# Designing a minibinder for an ECF sigma factor

The target is an RNA polymerase sigma-70 factor of the ECF subfamily from Bacteroidota, or possibly one domain of it.

Target sequence: MTSVKELAEQIRQSDQRAFNKLFDLLWEPMFGYAASLIQDETAAQDLQQEVWIDYWKRRENIQTDNIKAYLYKAMRYKCYNYLRNNKIPDAHLELAETIGVEPAISANADVLDLNFRIDKILASLPQRCQEIFLLSRINELSNKEISQTLNISQRTVENQISLALRRLKKDLEIIRMFLCL

Starting binder sequence: DSVEDLISPLSDLLERFVEALSSLFGSDDPTSSSFYDLNRRFFREFFNMYMTFASSDDDDDSEVFEFMMDDLFDILKIVFRIFLRRFLRSRR

Computed backbone of the complex, before any changes:
Amino acid sequence: MTSVKELAEQIRQSDQRAFNKLFDLLWEPMFGYAASLIQDETAAQDLQQEVWIDYWKRRENIQTDNIKAYLYKAMRYKCYNYLRNNKIPDAHLELAETIGVEPAISANADVLDLNFRIDKILASLPQRCQEIFLLSRINELSNKEISQTLNISQRTVENQISLALRRLKKDLEIIRMFLCL
Amino acid sequence: DSVEDLISPLSDLLERFVEALSSLFGSDDPTSSSFYDLNRRFFREFFNMYMTFASSDDDDDSEVFEFMMDDLFDILKIVFRIFLRRFLRSRR
């Protein structure tokens, strides 16, 4: 049986099979640990998913003799931050509840309310970016007019509009992809 | 190996996830533990797809892929919570 130390070294080299073996070994005990700390099994599950995603993303840069201790420490930090920050509802929960649990492929405008989705995406952008996008889209100001109104360069206006449109397009593409179940 | 090539496999896996949650909800004797175990198994499958394609390491497709997968993982959390809430409410 491959040791945890050997698995950690293989994972540093991007070995996906080694990652899956370590995941299968540690998931249940780390879940129990997190659930005991925060008394919220759903949050414990979500926090542990973040630990594993972060581990894979950072795998080449982690230098430790004891990956199990590293992962439990990462789990503990996630749990403490959760307890400190209070439980705030996920902003995406409203969209999924509107769709329902048994989606049929549907042209139902209420389920796919574009304005509701746009509002959610815009709220995730920096405040200045939101303002520029609204002036451009809703008030139909030119980039020059926005530049004069906000006293910023026209190139800054163009960059912020491009950022907002790119974010909106990618998020809508992802949602459209999943709603075509 | 473009991002567009991932849409069909991800959609199929998401359909299987929703079908599995629906089936568990309608089964004879589901438990909360059953929902958490199902979610773990599907998270592993989604994450394996992420690991396979995240190793592609140059150009605009990599950035689009990371945004797509971040949003997908958030959506999976929401889908799971909806089914679990309905299960818990149905037991009252």

All structures and binding effects here are computed, and none has been tested experimentally.

## Along the binder's helices

Q: The starting design has no reliable pose, so its contacts are unknown. What is L10M/N39H, in binder helices 1 and 2, predicted to do to binding?

A: It impairs predicted binding. This variant also lacks a dependable pose, leaving no contacts to explain the drop.

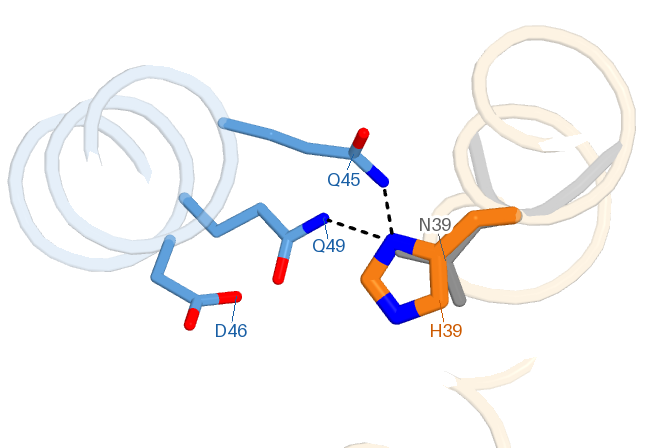
N39H near target Gln45, Asp46 and Gln49, with the old side chain gray, the new one orange and target residues blue. In every panel, a dashed line is a polar contact in that particular model; some don't hold up in repeat predictions, and the text doesn't count them.

Q: What happens to modeled affinity when N39R/K77Q, in helices 2 and 3, enters the same starting design?

A: It falls. Position 39 gains a positive charge and position 77 loses one, but without a trustworthy pose neither replacement can be blamed.

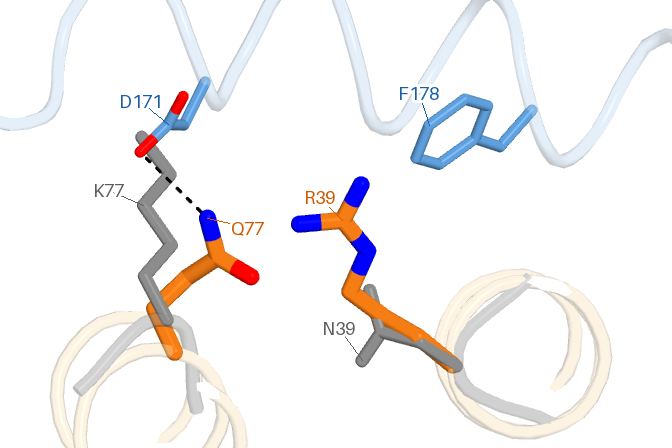
N39R/K77Q with target Asp171 and Phe178.

Q: True or false: with R44K in helix 2, predicted binding is weaker than for the starting design.

A: False; it improves, and this variant becomes the current lead. A credible pose emerges, with binder Lys44 resting against target Asn20 and Phe23 and forming a salt bridge to Asp24. Positive charge suits that acidic neighbor, though arginine is positive too, so charge alone cannot explain the gain.

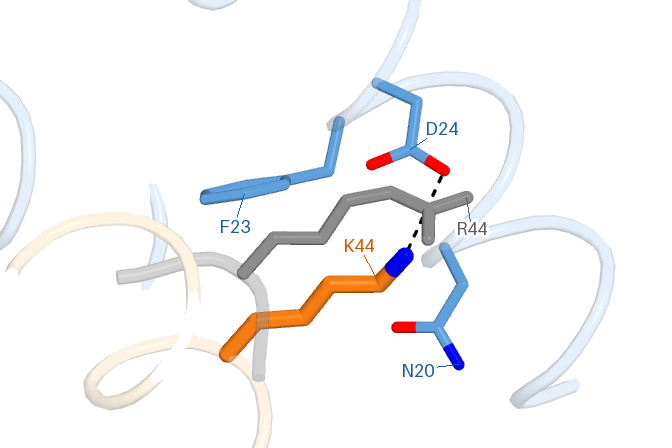
R44K with target Asn20, Phe23 and Asp24.

Q: Binder Leu14 in helix 1 has no consistent target contact, while Ile75 in helix 3 grazes target Asp171 and Ile175. Is L14I/I75Y likely to harm binding?

A: Yes, the predicted loss is large, and the pose becomes uncertain. Beta-branched isoleucine or bulky tyrosine may disturb packing between the binder's own helices; the sparse target contacts explain little.

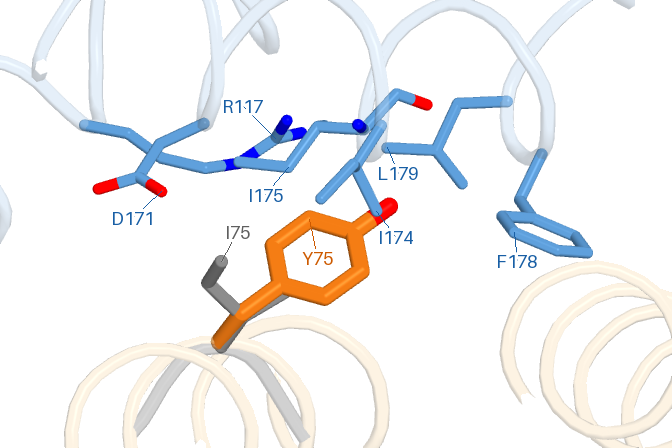
L14I/I75Y at position 75, with target Asp171, Ile175 and Phe178.

## Helix 2 and the target's aromatic surface

Q: Binder Met51 lies against target Gln16, Phe19 and Trp56. Does M51I make a weaker binder in the model?

A: Yes, much weaker, with no reliable pose. Flexible methionine can probably settle between the two aromatic rings in a way that shorter, branched isoleucine cannot.

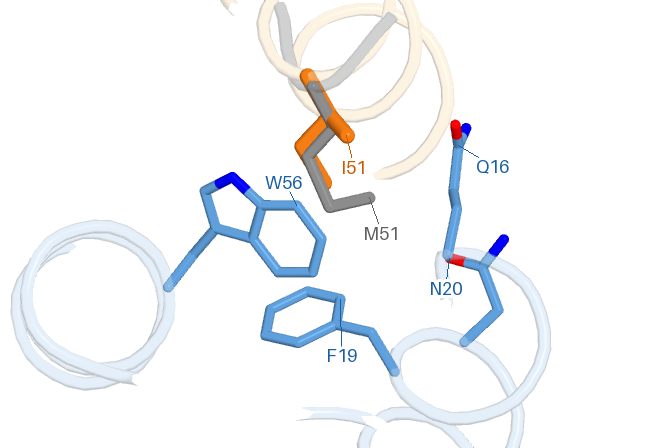
M51I with target Gln16, Phe19 and Trp56.

Q: Binder Leu10 makes no lasting target contact, and Arg40 leans on target Phe23 and Trp27. Suppose L10Q/R40K were present. Would predicted binding be poorer?

A: Yes, far poorer, and the pose is no longer dependable. Lysine lacks arginine's flat guanidinium group, which stacks well on aromatic rings. Polar glutamine could also loosen the binder's core, so either replacement may be responsible.

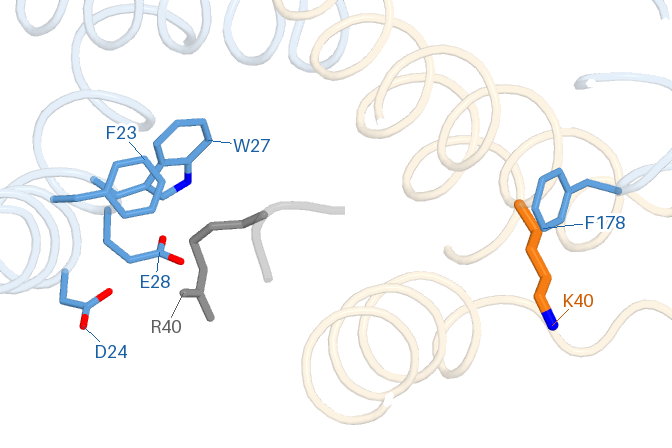
L10Q/R40K at position 40, with target Phe23 and Trp27.

Q: Binder Lys44 touches target Asn20, Phe23 and Asp24, while Phe67 in helix 3 has no regular target partner. What does K44R/F67G do to computed binding?

A: It leaves binding about the same, and the current lead stays. Arg44 keeps the Asn20 contact and Asp24 salt bridge but loses Phe23; Gly67 makes no stable contact. The pose shifts, bringing binder Tyr50 onto target Trp56 and binder Phe73 onto target Gln49, while binder Asn48 loses its hydrogen bonds to target Gln16. These changes may cancel out. In this setting, arginine can also serve at 44.

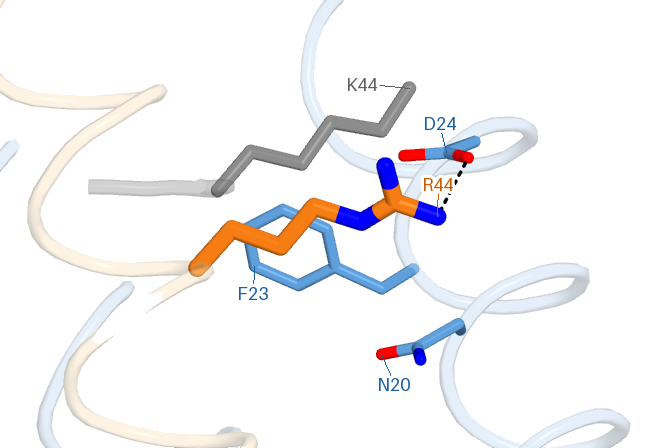
K44R/F67G at position 44, with target Asn20, Phe23 and Asp24.

## Around target Thr42 and Asp46

Q: Binder Arg81 in helix 3 contacts target Thr42 and forms a salt bridge with Asp46; binder Glu15 has no steady partner on the target. What happens to predicted affinity with E15S/R81K?

A: It falls sharply, and no convincing pose remains. Lysine keeps the charge but may lack the reach or paired hydrogen bonds that arginine offers aspartate. Serine, a poorer helix former, could contribute too.

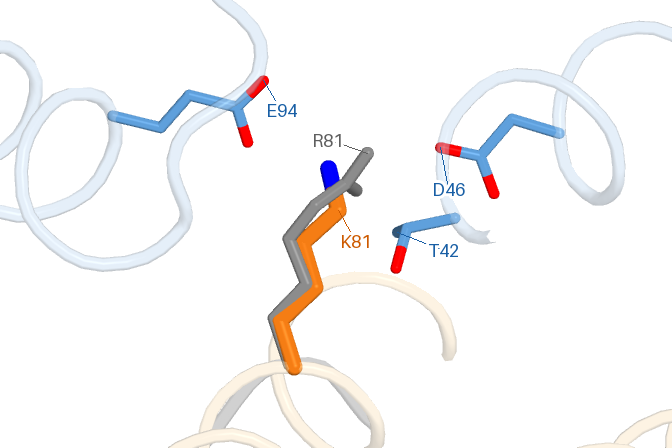
E15S/R81K at position 81, with target Thr42 and Asp46.

Q: In helix 3, binder Phe73 sits against target Ile53, and Arg89 makes no persistent target contact. True or false: F73Q/R89F is expected to bind less well than the current lead.

A: True. Gln73 hydrogen-bonds to target Gln49, while Phe89 finds no steady partner. In the shifted pose, binder Phe80 meets target Gln45, but binder Phe47 leaves target Trp52. The new polar bond may not repay the lost hydrophobic packing, although the two replacements cannot be separated.

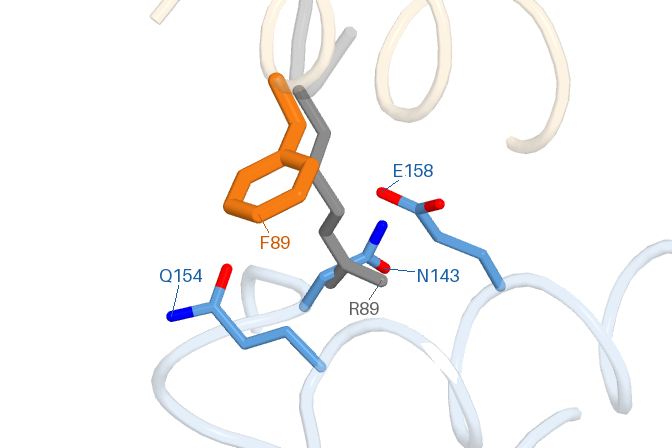
F73Q/R89F at position 89, with target Asn143, Gln154 and Glu158.

Q: Binder Tyr36 in helix 2 nestles among target Phe31, Glu41, Thr42 and Gln45, with hydrogen bonding to Thr42 that includes its backbone. Is Y36L likely to be harmful?

A: Yes, predicted binding declines, and the pose becomes unreliable. Leucine has neither the ring nor the hydroxyl, and those losses apparently go uncompensated in this sequence.

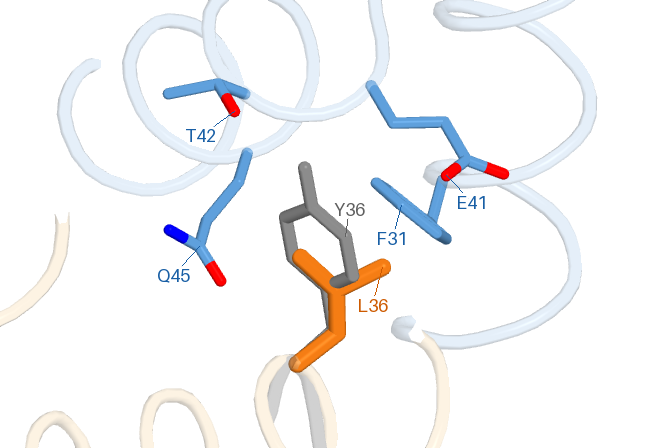
Y36L with target Phe31, Glu41, Thr42 and Gln45.

Q: Binder Lys44 and Arg81 form salt bridges with target Asp24 and Asp46, respectively. Does K44D/R81N weaken modeled binding?

A: Yes, greatly, leaving no credible pose. Asp44 would put a negative charge beside Asp24, and short, neutral Asn81 cannot form a salt bridge. Both probably hurt, in unknown proportions.

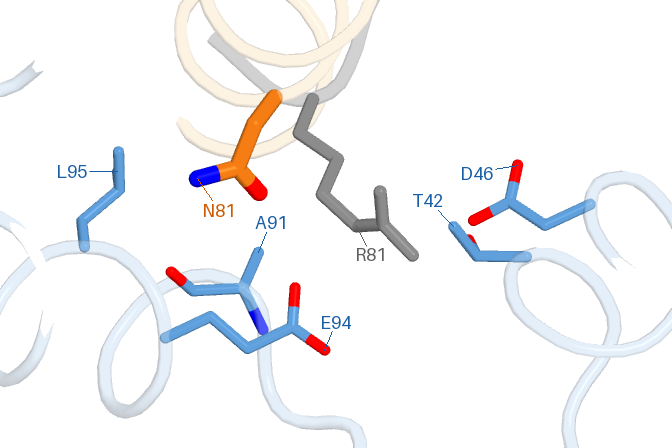
K44D/R81N at position 81, with target Thr42 and Asp46.

Q: Binder Tyr36 occupies its site around target Thr42, which binder Leu84 in helix 3 only brushes. Suppose Y36L/L84F were present. Would the model give a poorer binder?

A: No, a better one, and both replacements carry into the current lead. Leu36 touches target Glu41 and Gln45, Phe84 only skims Thr42, and a shift in pose places binder Tyr50 on target Trp56. Since Y36L alone is unfavorable, L84F makes the difference when leucine is at 36. The larger ring may compensate for the smaller side chain nearby, but its faint target contact does not establish that.

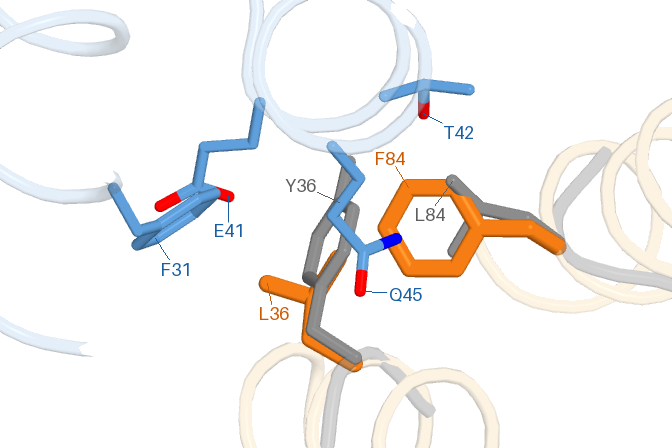
Y36L/L84F with target Phe31, Glu41, Thr42 and Gln45.

## The patch around target Phe19 and Phe23

Q: Binder Met51 covers target Gln16, Phe19 and Trp56, while binder Arg81 engages target Thr42 and Asp46. What is M51P/R81K predicted to do to binding?

A: It impairs binding severely, and the pose is uncertain. Proline would strain helix 2 and give up methionine's reach. Every variant replacing Arg81 fares much worse, but each carries a second replacement, so arginine's importance remains an inference.

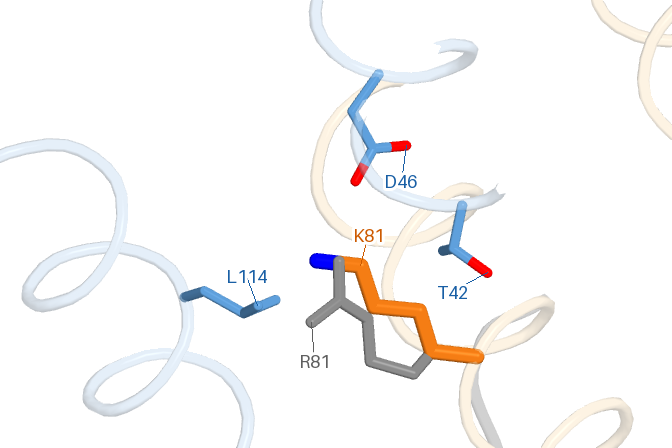
M51P/R81K at position 81, with target Thr42 and Asp46.

Q: Binder Phe47 in helix 2 is surrounded by target Phe19, Trp52, Ile53 and Trp56. What happens to computed affinity with F47N?

A: It drops steeply, with no dependable pose. Small, polar asparagine is probably a poor match for such hydrophobic surroundings.

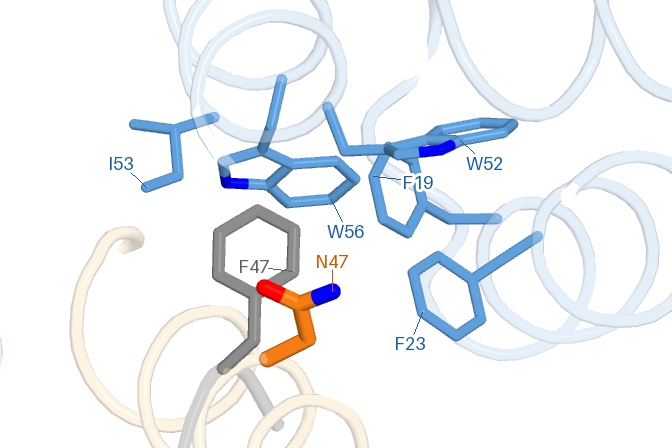
F47N with target Phe19, Trp52, Ile53 and Trp56.

Q: Binder Phe43 presses against target Phe23, Gln49 and Ile53, and binder Asn48 hydrogen-bonds to target Gln16 and Asn20. True or false: F43Y/N48S lowers predicted affinity.

A: True, by a wide margin, and the pose cannot be trusted. Tyrosine may bury a hydroxyl without a partner, while serine may be too short to maintain asparagine's bonds. Either could account for the loss.

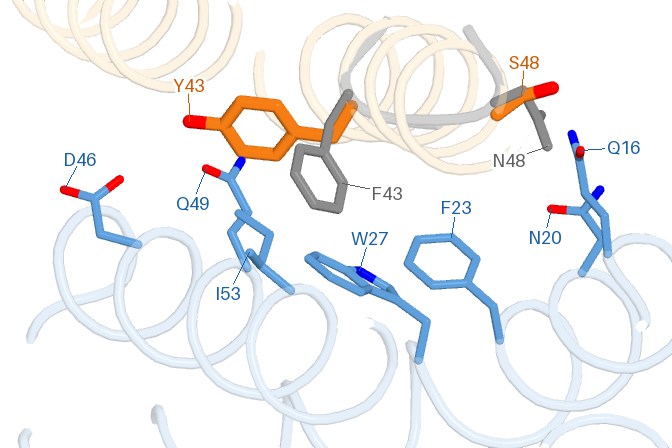
F43Y/N48S with target Gln16, Asn20, Phe23, Gln49 and Ile53.

Q: Binder Phe47 contacts target Phe19, Trp52, Ile53 and Trp56, while Leu88 in helix 3 has no consistent target contact. Is F47L/L88K likely to harm binding?

A: No, the predicted gain is large, and both replacements are kept. Leu47 rests on target Phe19 and Phe23, and Lys88 lightly touches target Glu41. As the pose shifts, binder Phe43 reaches target Trp52, binder Tyr50 meets target Lys57, and the backbone of binder Met51 hydrogen-bonds to target Gln16. Binder Asn48 loses its bonds to Gln16, and binder Asn39 stops packing against target Gln45.

Unlike asparagine, leucine keeps position 47 hydrophobic, and its smaller size may let helix 2 settle better. Lys88 may add attraction to Glu41. Neither replacement is tested alone, so credit belongs to the pair.

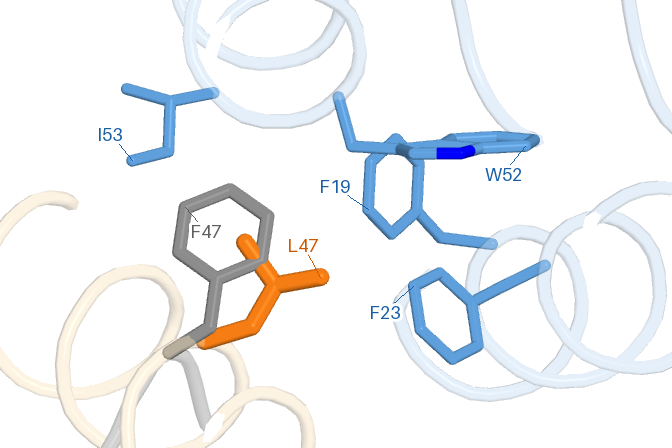
F47L/L88K at position 47, with target Phe19, Phe23, Trp52 and Ile53.

## What this target wants from a binder

The best design overall carries Y36L/R44K/F47L/L84F/L88K. It has a well-supported modeled interface and is predicted to bind far better than the starting design.

Final binder sequence: DSVEDLISPLSDLLERFVEALSSLFGSDDPTSSSFLDLNRRFFKEFLNMYMTFASSDDDDDSEVFEFMMDDLFDILKIVFRIFFRRFKRSRR

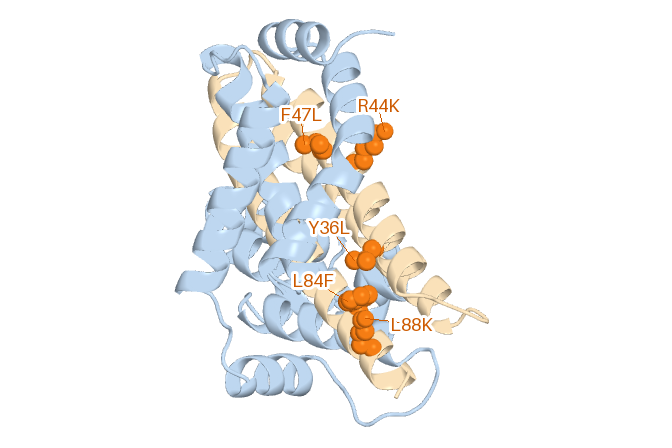
The final complex, with the target pale blue, the binder pale orange and side chains that differ from the start as orange spheres.

The predictions favor a hydrophobic center on binder helix 2. Phe43, Leu47 and flexible Met51 cover target Phe19, Phe23, Trp27, Trp52, Ile53 and Trp56, flanked by binder Arg40 and Tyr50. From helix 3, binder Phe73 adds packing against target Ile53. Binder Leu36 meets target Phe31 and is favored in combination with Phe84, which joins Phe80 against target Thr42.

Around this center, the models favor positive side chains facing the target's acids: binder Lys44 with Asp24, Lys77 with Glu50, and Arg81 with Asp46. Polar binder residues Asn39, Asn48 and Thr52 hydrogen-bond to target Gln45, Asn20 and Gln16, respectively.

The clearest predicted liabilities are polar asparagine at 47, branched isoleucine at 51, and leucine at 36 without Phe84. Paired replacements also suggest avoiding negative charge at 44, proline at 51, a hydroxyl on the ring at 43, shorter side chains at 40, 48 or 81, and polar glutamine at 73.